# A helical minibinder at the surface of a PIN-family toxin

The binder covers a mostly helical surface of its target, a putative PIN-family toxin component of a toxin-antitoxin system from Anaerolineae. Two of the binder's helices lie against target helices, and the loop joining them meets a target loop. All structures here are models, so every effect on binding is a prediction rather than a measurement.

Target sequence: MLKAVFDTNIFLRALINPRSRCGRLLDELATDYELVLSPPIIYEILEVLHRPKLRAKFLQITQLQIAQIITLFEQAKVVEPPELPSASRDPKDDKFLACAVHASADYLVSEDKDLLVLNPYQGIQICQPAEFINRLEAWRRENRV

Starting binder, 75 residues: MSEEEEKKEEEEERKEMALESLKKMEKILDNQPKISDDFARMLVVAVLKTYGLDEEVEEELVDEFMEKFEEKRSQ

Backbone model:
Amino acid sequence: MLKAVFDTNIFLRALINPRSRCGRLLDELATDYELVLSPPIIYEILEVLHRPKLRAKFLQITQLQIAQIITLFEQAKVVEPPELPSASRDPKDDKFLACAVHASADYLVSEDKDLLVLNPYQGIQICQPAEFINRLEAWRRENRV
Amino acid sequence: MSEEEEKKEEEEERKEMALESLKKMEKILDNQPKISDDFARMLVVAVLKTYGLDEEVEEELVDEFMEKFEEKRSQ
């Protein structure tokens, strides 16, 4: 089963629009891969959800949707990566690379150009949600037949 | 139901959801032996802030959670 790390925006986009590609990754397709998280990544997701600016944009984000995100944290593989040297142009993104390396993830899914430019990183494929979905759908077809 | 009673019922529902989320966070943190107590506290606070509880209720839940968490790690 493929192991994947998602940047924070994947979760955010899924909450904004559950019908989006990111929404499909966290619902319809969630059983087709192993989601990997780390405590710093969990903290960032929760911190972003609590920001007043974001709450104004999502007046309708319910406590149920927040609880569903926390359920995803419980179901994910949570690892504690060691501190990583700066590898990206944005130090805030180093936690995703550290998590992916420590877990030997197959994919790091992101739309962030600072991460995408590093592809491939130590055997990890860094790709956008659309490419990751294509890989999962191909895997589904192979295993259904 | 009065407006005051409706607000109180909503606050109790948010508290119940927060407690359920803390149970899930407890399982996560129990499997993270290298995480510091300070960072674990930060994660617990971050979870509770998403529910918008009264500050006094939030502080009480954080303190109760952290007391149990720290006691388990010392055994």
């Amino acid at each position: 089963m493929l192991k994947a790390v998602f940047d924070t925006n994947i979760f955010l986009r899924a909450l904004i629009n559950p019908r989006s590609r990111c929404g499909r990754l966290l619902d319809e397709l969630a059983t087709d891969y192993e989601l990997v998280l780390s405590p710093p990544i969990i903290y960032e997701i929760l911190e972003v959800l609590h920001r007043p600016k974001l709450r104004a944009k999502f007046l309708q984000i319910t406590q149920l949707q927040i609880a569903q995100i926390i359920t995803l944290f419980e179901q994910a593989k949570v690892v504690e990566p060691p501190e990583l040297p700066s590898a990206s142009r944005d130090p805030k993104d180093d936690k995703f690379l550290a998590c992916a390396v420590h877990a030997s993830a197959d994919y790091l899914v992101s739309e962030d150009k600072d991460l995408l430019v590093l592809n491939p990183y130590q055997g990890i494929q860094i790709c956008q949600p659309a490419e990751f979905i294509n890989r999962l759908e191909a895997w589904r077809r192979e295993n259904r037949v | 139901m009065s407006e005051e009673e409706e607000k109180k019922e909503e606050e109790e529902e948010r508290k119940e959801m927060a407690l359920e989320s803390l149970k899930k966070m407890e399982k996560i943190l129990d499997n993270q032996p290298k995480i510091s107590d300070d960072f674990a506290r930060m994660l617990v606070v971050a979870v509770l802030k998403t529910y918008g509880l009264d500050e006094e209720v939030e502080e009480e839940l954080v303190d109760e959670f952290m007391e149990k968490f720290e006691e388990k790690r010392s055994q």

Each variant is built on and compared with the baseline, the best design so far, which is initially the starting binder. Target residues are identified as such; all other residues, and all substitutions, belong to the binder.

## The loop and its flanking helices

The first variant is Q32R/F39M/A46P. Loop residue Q32 hydrogen-bonds to the backbone of target V78 and touches target E80. In the second helix, F39 rests against target P39, P40 and Y43, and A46 against target Y43 and L46. The variant is predicted to weaken binding. The binder shifts, R32 and M39 find no stable partners, and P46 only grazes target H50. Proline may distort the helix, although its effect cannot be separated from the others.

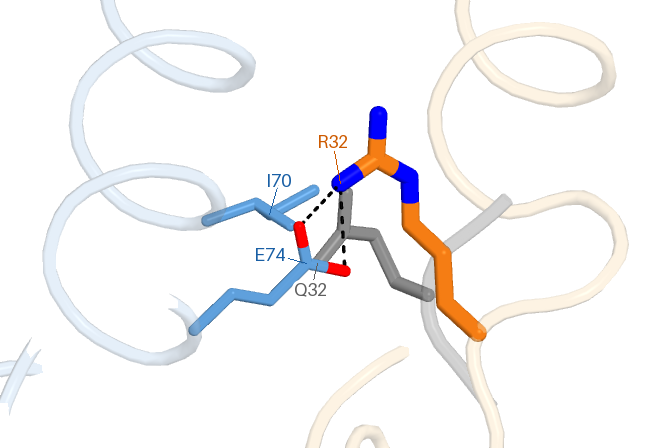
Q32R with target I70 and E74; in the close-ups, old side chains are gray, new ones orange and target residues blue. The close-ups each come from a single predicted structure, whose polar contacts are dashed; the text counts only contacts that most of the models share.

R14N/I28F/A46R/Y51V alters both helices. R14 contacts target Q63, I28 meets target F73, E74 and V78, A46 faces target Y43 and L46, and Y51 lies against target Q63 and I70. Predicted affinity decreases sharply, and the binder can no longer be placed reliably. Crowding at positions 28 and 46 is plausible, as is lost packing at 51.

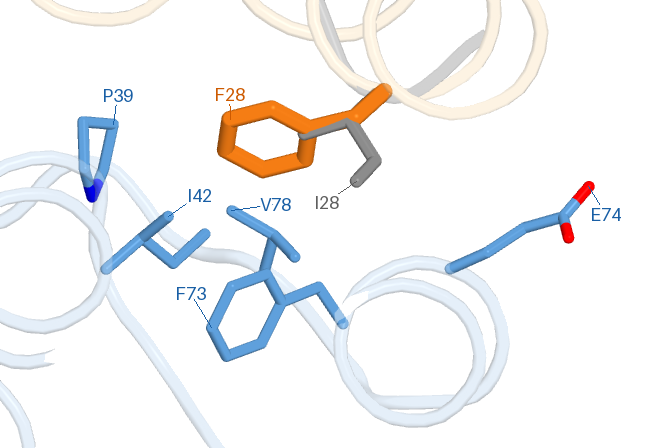
I28F with target P39, I42, F73, E74 and V78.

In S21L/I35H/K49G, the original S21 touches target I70 and K49 touches target H50, while I35 contacts target P39 and hydrogen-bonds through its backbone to target E80. This variant ranks far worse, with no dependable model of the complex. Glycine could loosen the second helix, or leucine could overfill the space used by serine.

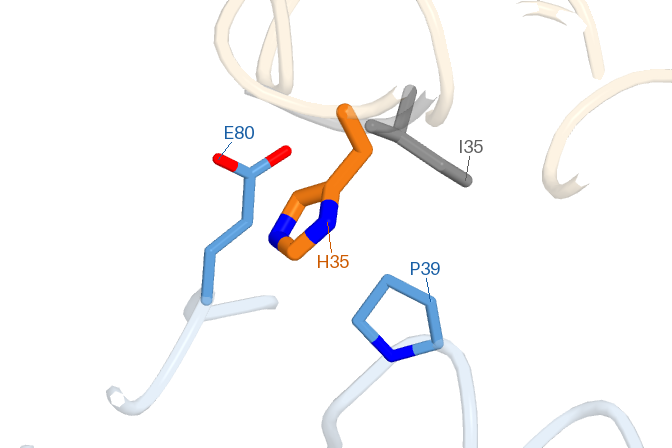
I35H with target P39 and E80.

## Contacts with target Q63, V78 and E80

R14D changes only the first-helix arginine that lies against target Q63. The predicted effect is strongly negative, and the binding position becomes uncertain. That one contact hardly explains so large an effect. Aspartate is a poor helix former and here sits among several binder glutamates, so it may unsettle the helix itself.

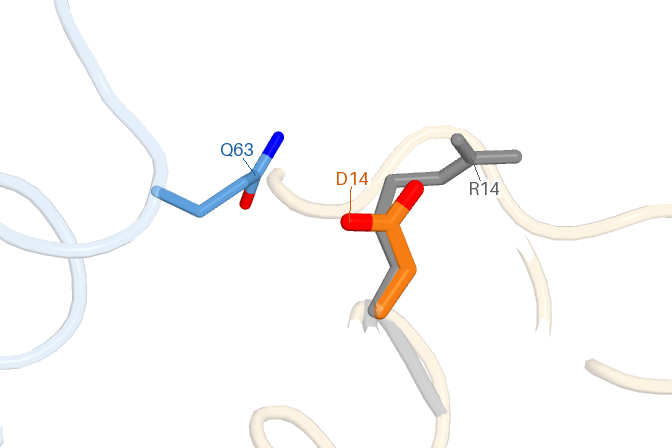
R14D with target Q63.

M25I/Q32R/M42L/V47W replaces Q32, the partner of target V78 and E80, and M42, which contacts target Y43. M25 only brushes target I42 and I70, and V47 likewise target L46 and I70. The combination is predicted to weaken binding greatly and yields no trustworthy arrangement. Tryptophan may be too large for the valine site, but no substitution is isolated.

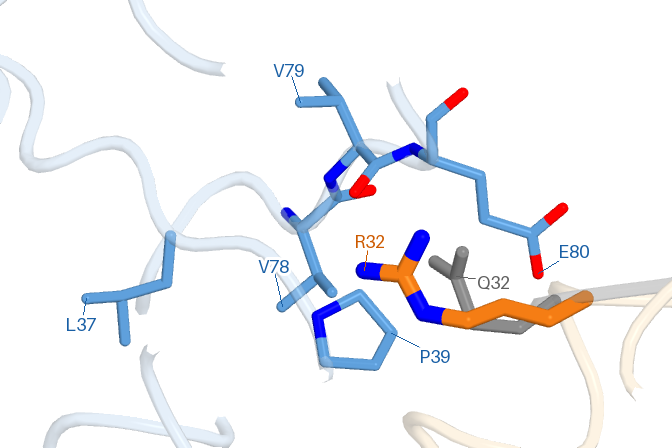
Q32R with target P39, V78, V79 and E80.

K24E/K27R/Q32M/K34Y involves four polar residues. K24 touches target I70 and E74 and hydrogen-bonds to target T71, and K27 forms a salt bridge with target E74. Q32 and K34 both meet target E80, with Q32 also bonding to target V78. Predicted affinity decreases steeply, leaving the binder's placement unresolved. One possible cause is repulsion between E24 and target E74.

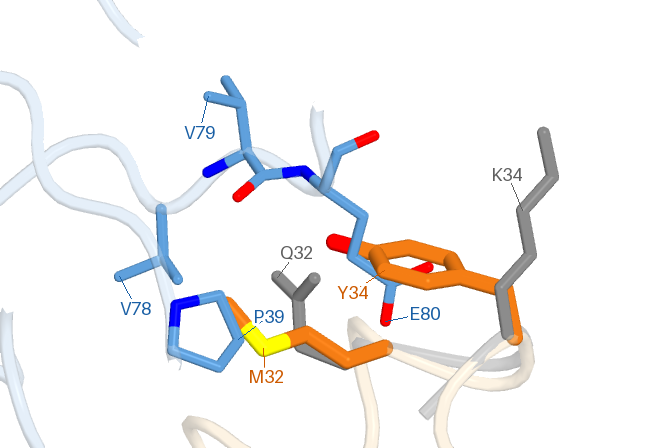
Q32M and K34Y with target P39, V78, V79 and E80.

P33H/K49N/Y51I changes a loop proline that skims target E80, the lysine beside target H50, and the tyrosine against target Q63 and I70. It ranks much worse, and no convincing complex emerges. Isoleucine may fail to cover the surface reached by the aromatic ring, while losing proline could reshape the loop.

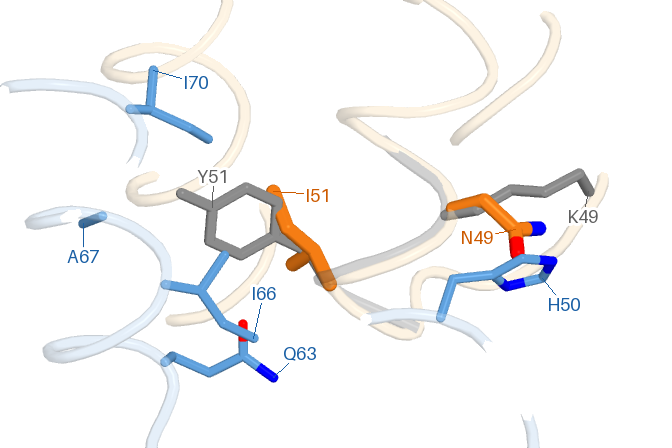
Y51I and K49N with target H50, Q63, I66, A67 and I70.

## The helix faces against the target

A46F puts a ring in place of the methyl group that meets target Y43 and L46. By itself, it is predicted to weaken binding severely, and the model loses a defined binding position. The helices probably approach too closely here for a large side chain, which would also fit the result of the variant containing A46R.

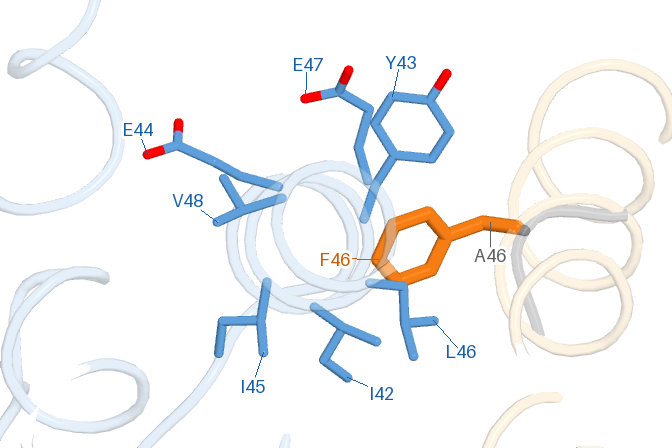
A46F with target I42, Y43, L46 and E47.

M17L/I28A/K49E affects the contacts of M17 with target Q63, I28 with target F73, E74 and V78, and K49 with target H50. The predicted effect is large and negative, with no reliable placement. Alanine would remove much of the nonpolar packing at position 28, although the charge reversal at 49 could also contribute.

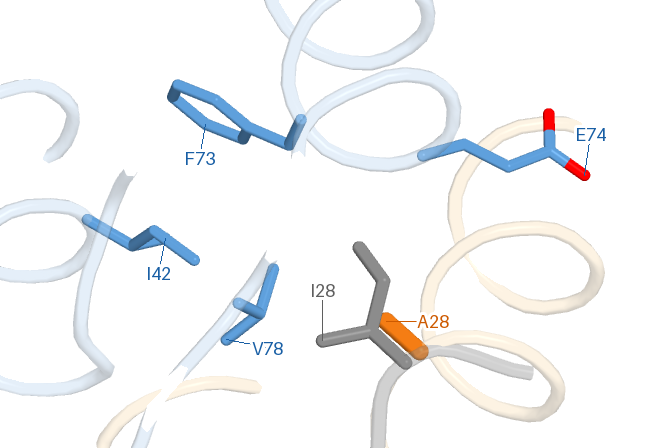
I28A with target I42, F73, E74 and V78.

In R14N/K34N/Y51E, the outgoing R14 and Y51 both touch target Q63, Y51 also reaches target I70, and K34 bonds through its backbone to target E80. The variant ranks far below the baseline, and its mode of binding is undetermined. A carboxylate probably suits the nonpolar target I70 poorly, though the two asparagines may share responsibility.

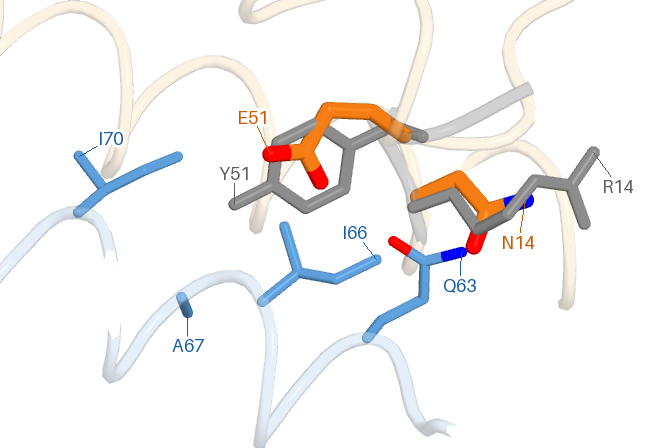
Y51E and R14N with target Q63, I66, A67 and I70.

## The first helix at target T71 and E74

K24Y replaces the lysine that contacts target I70 and E74 and hydrogen-bonds to target T71. Predicted affinity decreases markedly, and the models give no secure position for the binder. The long, rigid tyrosine may be unable to fit while keeping a hydrogen bond to this polar patch.

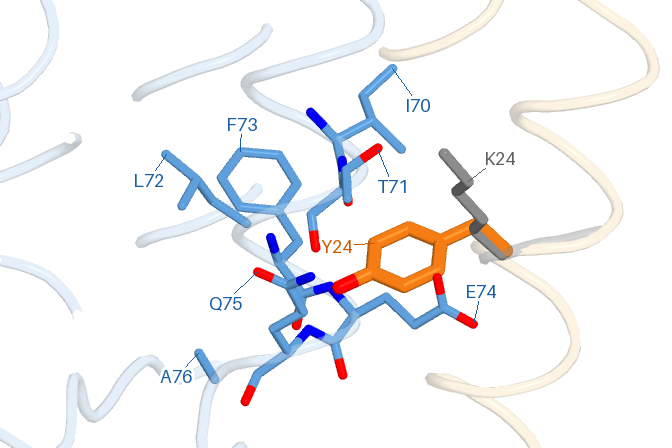
K24Y with target I70, T71, F73 and E74.

K24H exchanges the same lysine, with its contacts to target I70, T71 and E74, for histidine. This substitution is predicted to strengthen binding and enters the baseline. H24 lies against target T71 and E74 and hydrogen-bonds to both. Its compact ring seems to place polar atoms at a suitable distance, which tyrosine, with its distant hydroxyl, may not manage.

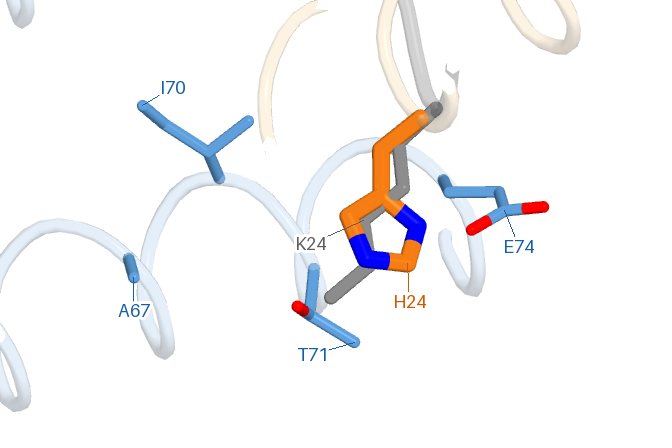
K24H with target A67, I70, T71 and E74.

## The end of the second helix

M17F/K27T/T50I/Y51L changes M17 and Y51, both against target Q63, and K27, the salt-bridge partner of target E74. T50 touches target I66 and bonds through its backbone to target Q63. The variant ranks far worse, without a credible bound arrangement. Threonine cannot preserve the salt bridge and position 51 again loses its ring; either might matter.

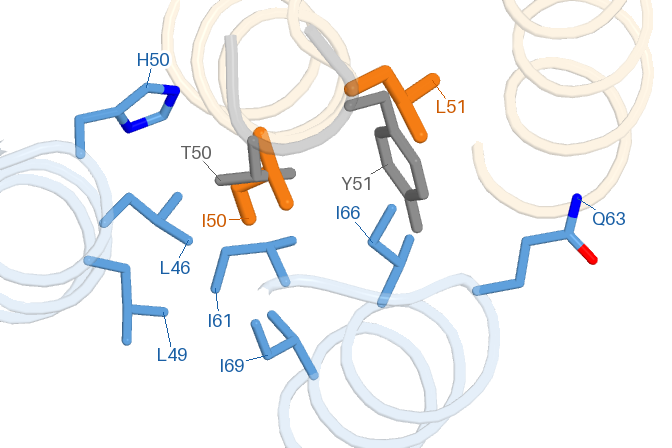
T50I and Y51L with target L46, L49, H50, Q63 and I66.

R14L/M42Q/Y51F starts from a baseline in which R14 has no persistent target contact, M42 touches target Y43, and Y51 touches target Q63. Predicted affinity increases, and all three substitutions are carried forward. L14 meets target Q63, Q42 keeps the contact with target Y43, and F51 spans target Q63, A67 and I70. Dropping the hydroxyl while keeping the ring may improve nonpolar packing, though the gain belongs to the set. Since leucine is accepted at 14, lost positive charge alone is unlikely to explain R14D.

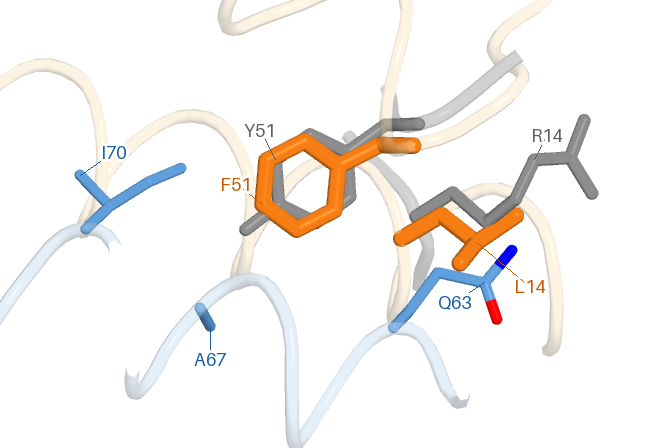
Y51F and R14L with target Q63, A67 and I70.

In N31K/Q32M/L43I/T50N, the original N31 has no lasting partner, and Q32 touches target P39 and bonds to the backbone of target V78. L43 contacts target I42 and Y43, while T50 touches target I66 and bonds through its backbone to target R55. The predicted effect is positive, making this variant the baseline.

K31 now hydrogen-bonds to the backbone of target E74 and A76, at the end of a helix, where exposed carbonyls suit a positive charge. M32 lies across target P39, V78 and E80, and I43 meets target P39 and Y43. N50 bonds to target R55 and the backbone of target L46 and H50, and touches target L49 and I66. These additions may outweigh the lost bond from H24 to target T71, but none is tested alone.

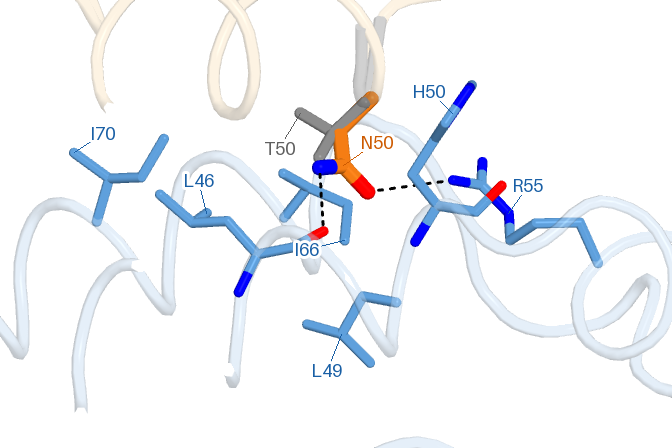
T50N with target L46, L49, H50, R55 and I66.

S21D/M25W/K27Y/N50D alters S21, which touches target I70, and M25, which grazes it. It also replaces K27, paired with target E74, and N50, bonded to target L46, H50 and R55. The variant is predicted to weaken binding substantially, and its placement is unreliable. Aspartate cannot donate side-chain hydrogen bonds as asparagine does, but the lost salt bridge or the bulky tryptophan could equally be responsible.

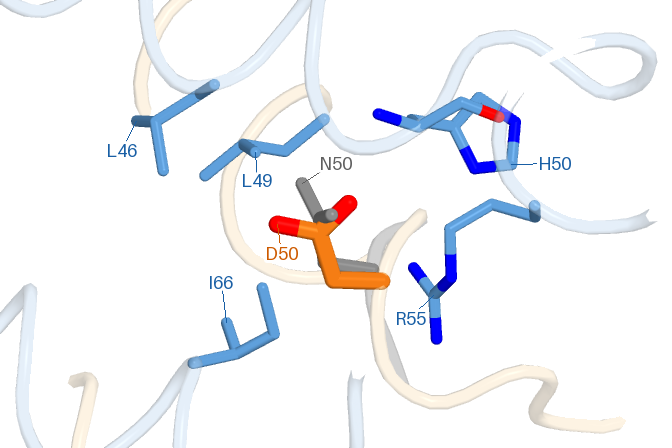
N50D with target L46, L49, H50, R55 and I66.

## The margins of the interface

M32L/K34E/F39T/I43L changes the residues around target P39. M32 touches target P39, V78 and E80, K34 bonds to target E80, F39 covers target P39, P40 and Y43, and I43 meets target P39 and Y43. Predicted affinity is essentially unchanged, so the baseline stays. L32 keeps target P39 and V78, while E34 and T39 retain only faint contacts. Compensation is possible, because L43 adds target I42, I28 regains target V78, and H24 bonds again to target T71.

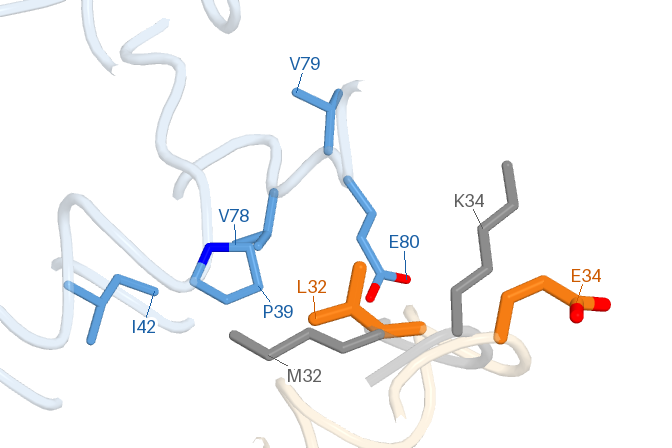
M32L and K34E with target P39, I42, V78 and E80.

M17I/K27R/D37I replaces M17, which lies against target Q63 and L64, the salt-bridging K27, and D37, which has no regular target contact. It ranks about level with the baseline and is not adopted. R27 preserves the salt bridge to target E74, I17 only brushes target Q63 and A67, and I37 finds no partner. This suggests that either basic residue serves at 27 and that packing at 17 is dispensable in this setting.

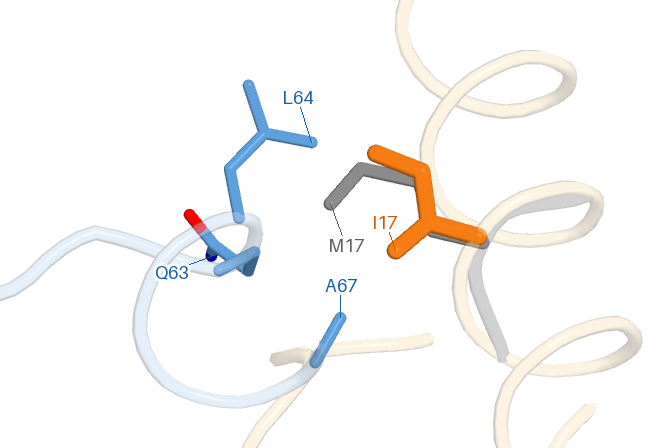
M17I with target Q63, L64 and A67.

## The interface as a whole

The best design carries R14L/K24H/N31K/Q32M/M42Q/L43I/T50N/Y51F. It ranks far better than the starting binder, and its interface is modelled with confidence.

Final sequence: MSEEEEKKEEEEELKEMALESLKHMEKILDKMPKISDDFARQIVVAVLKNFGLDEEVEEELVDEFMEKFEEKRSQ

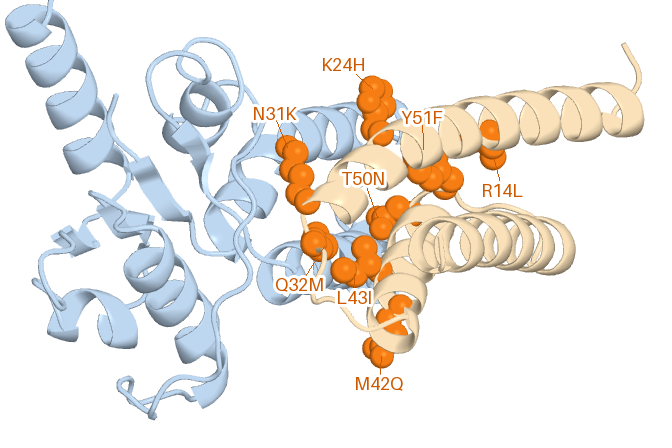
The final complex, with the target pale blue, the binder pale orange and side chains that differ from the start as orange spheres.

Along the first helix, the predictions favor histidine at 24 beside target T71 and E74, a basic residue at 27 to pair with target E74, and lysine at 31 to reach the target backbone. Isoleucine at 28 supplies packing against target F73. Along the second helix, they favor a small residue at 46 against target Y43 and L46, asparagine at 50 to bond with target R55 and the nearby backbone, and phenylalanine at 51 over target Q63, I66 and I70. Leucine or isoleucine suits 43, and methionine or leucine suits 32, both near target P39. Positions 17, 34 and 39 appear more tolerant in the final design.

The clearest things to avoid are aspartate at 14, tyrosine at 24 and phenylalanine at 46, each predicted to weaken binding greatly by itself. The other preferences, apart from H24, rest on combined substitutions and are less certain. With that reservation, the predictions also argue against removing the ring at 51 or the positive charge at 27, and against placing proline in the second helix.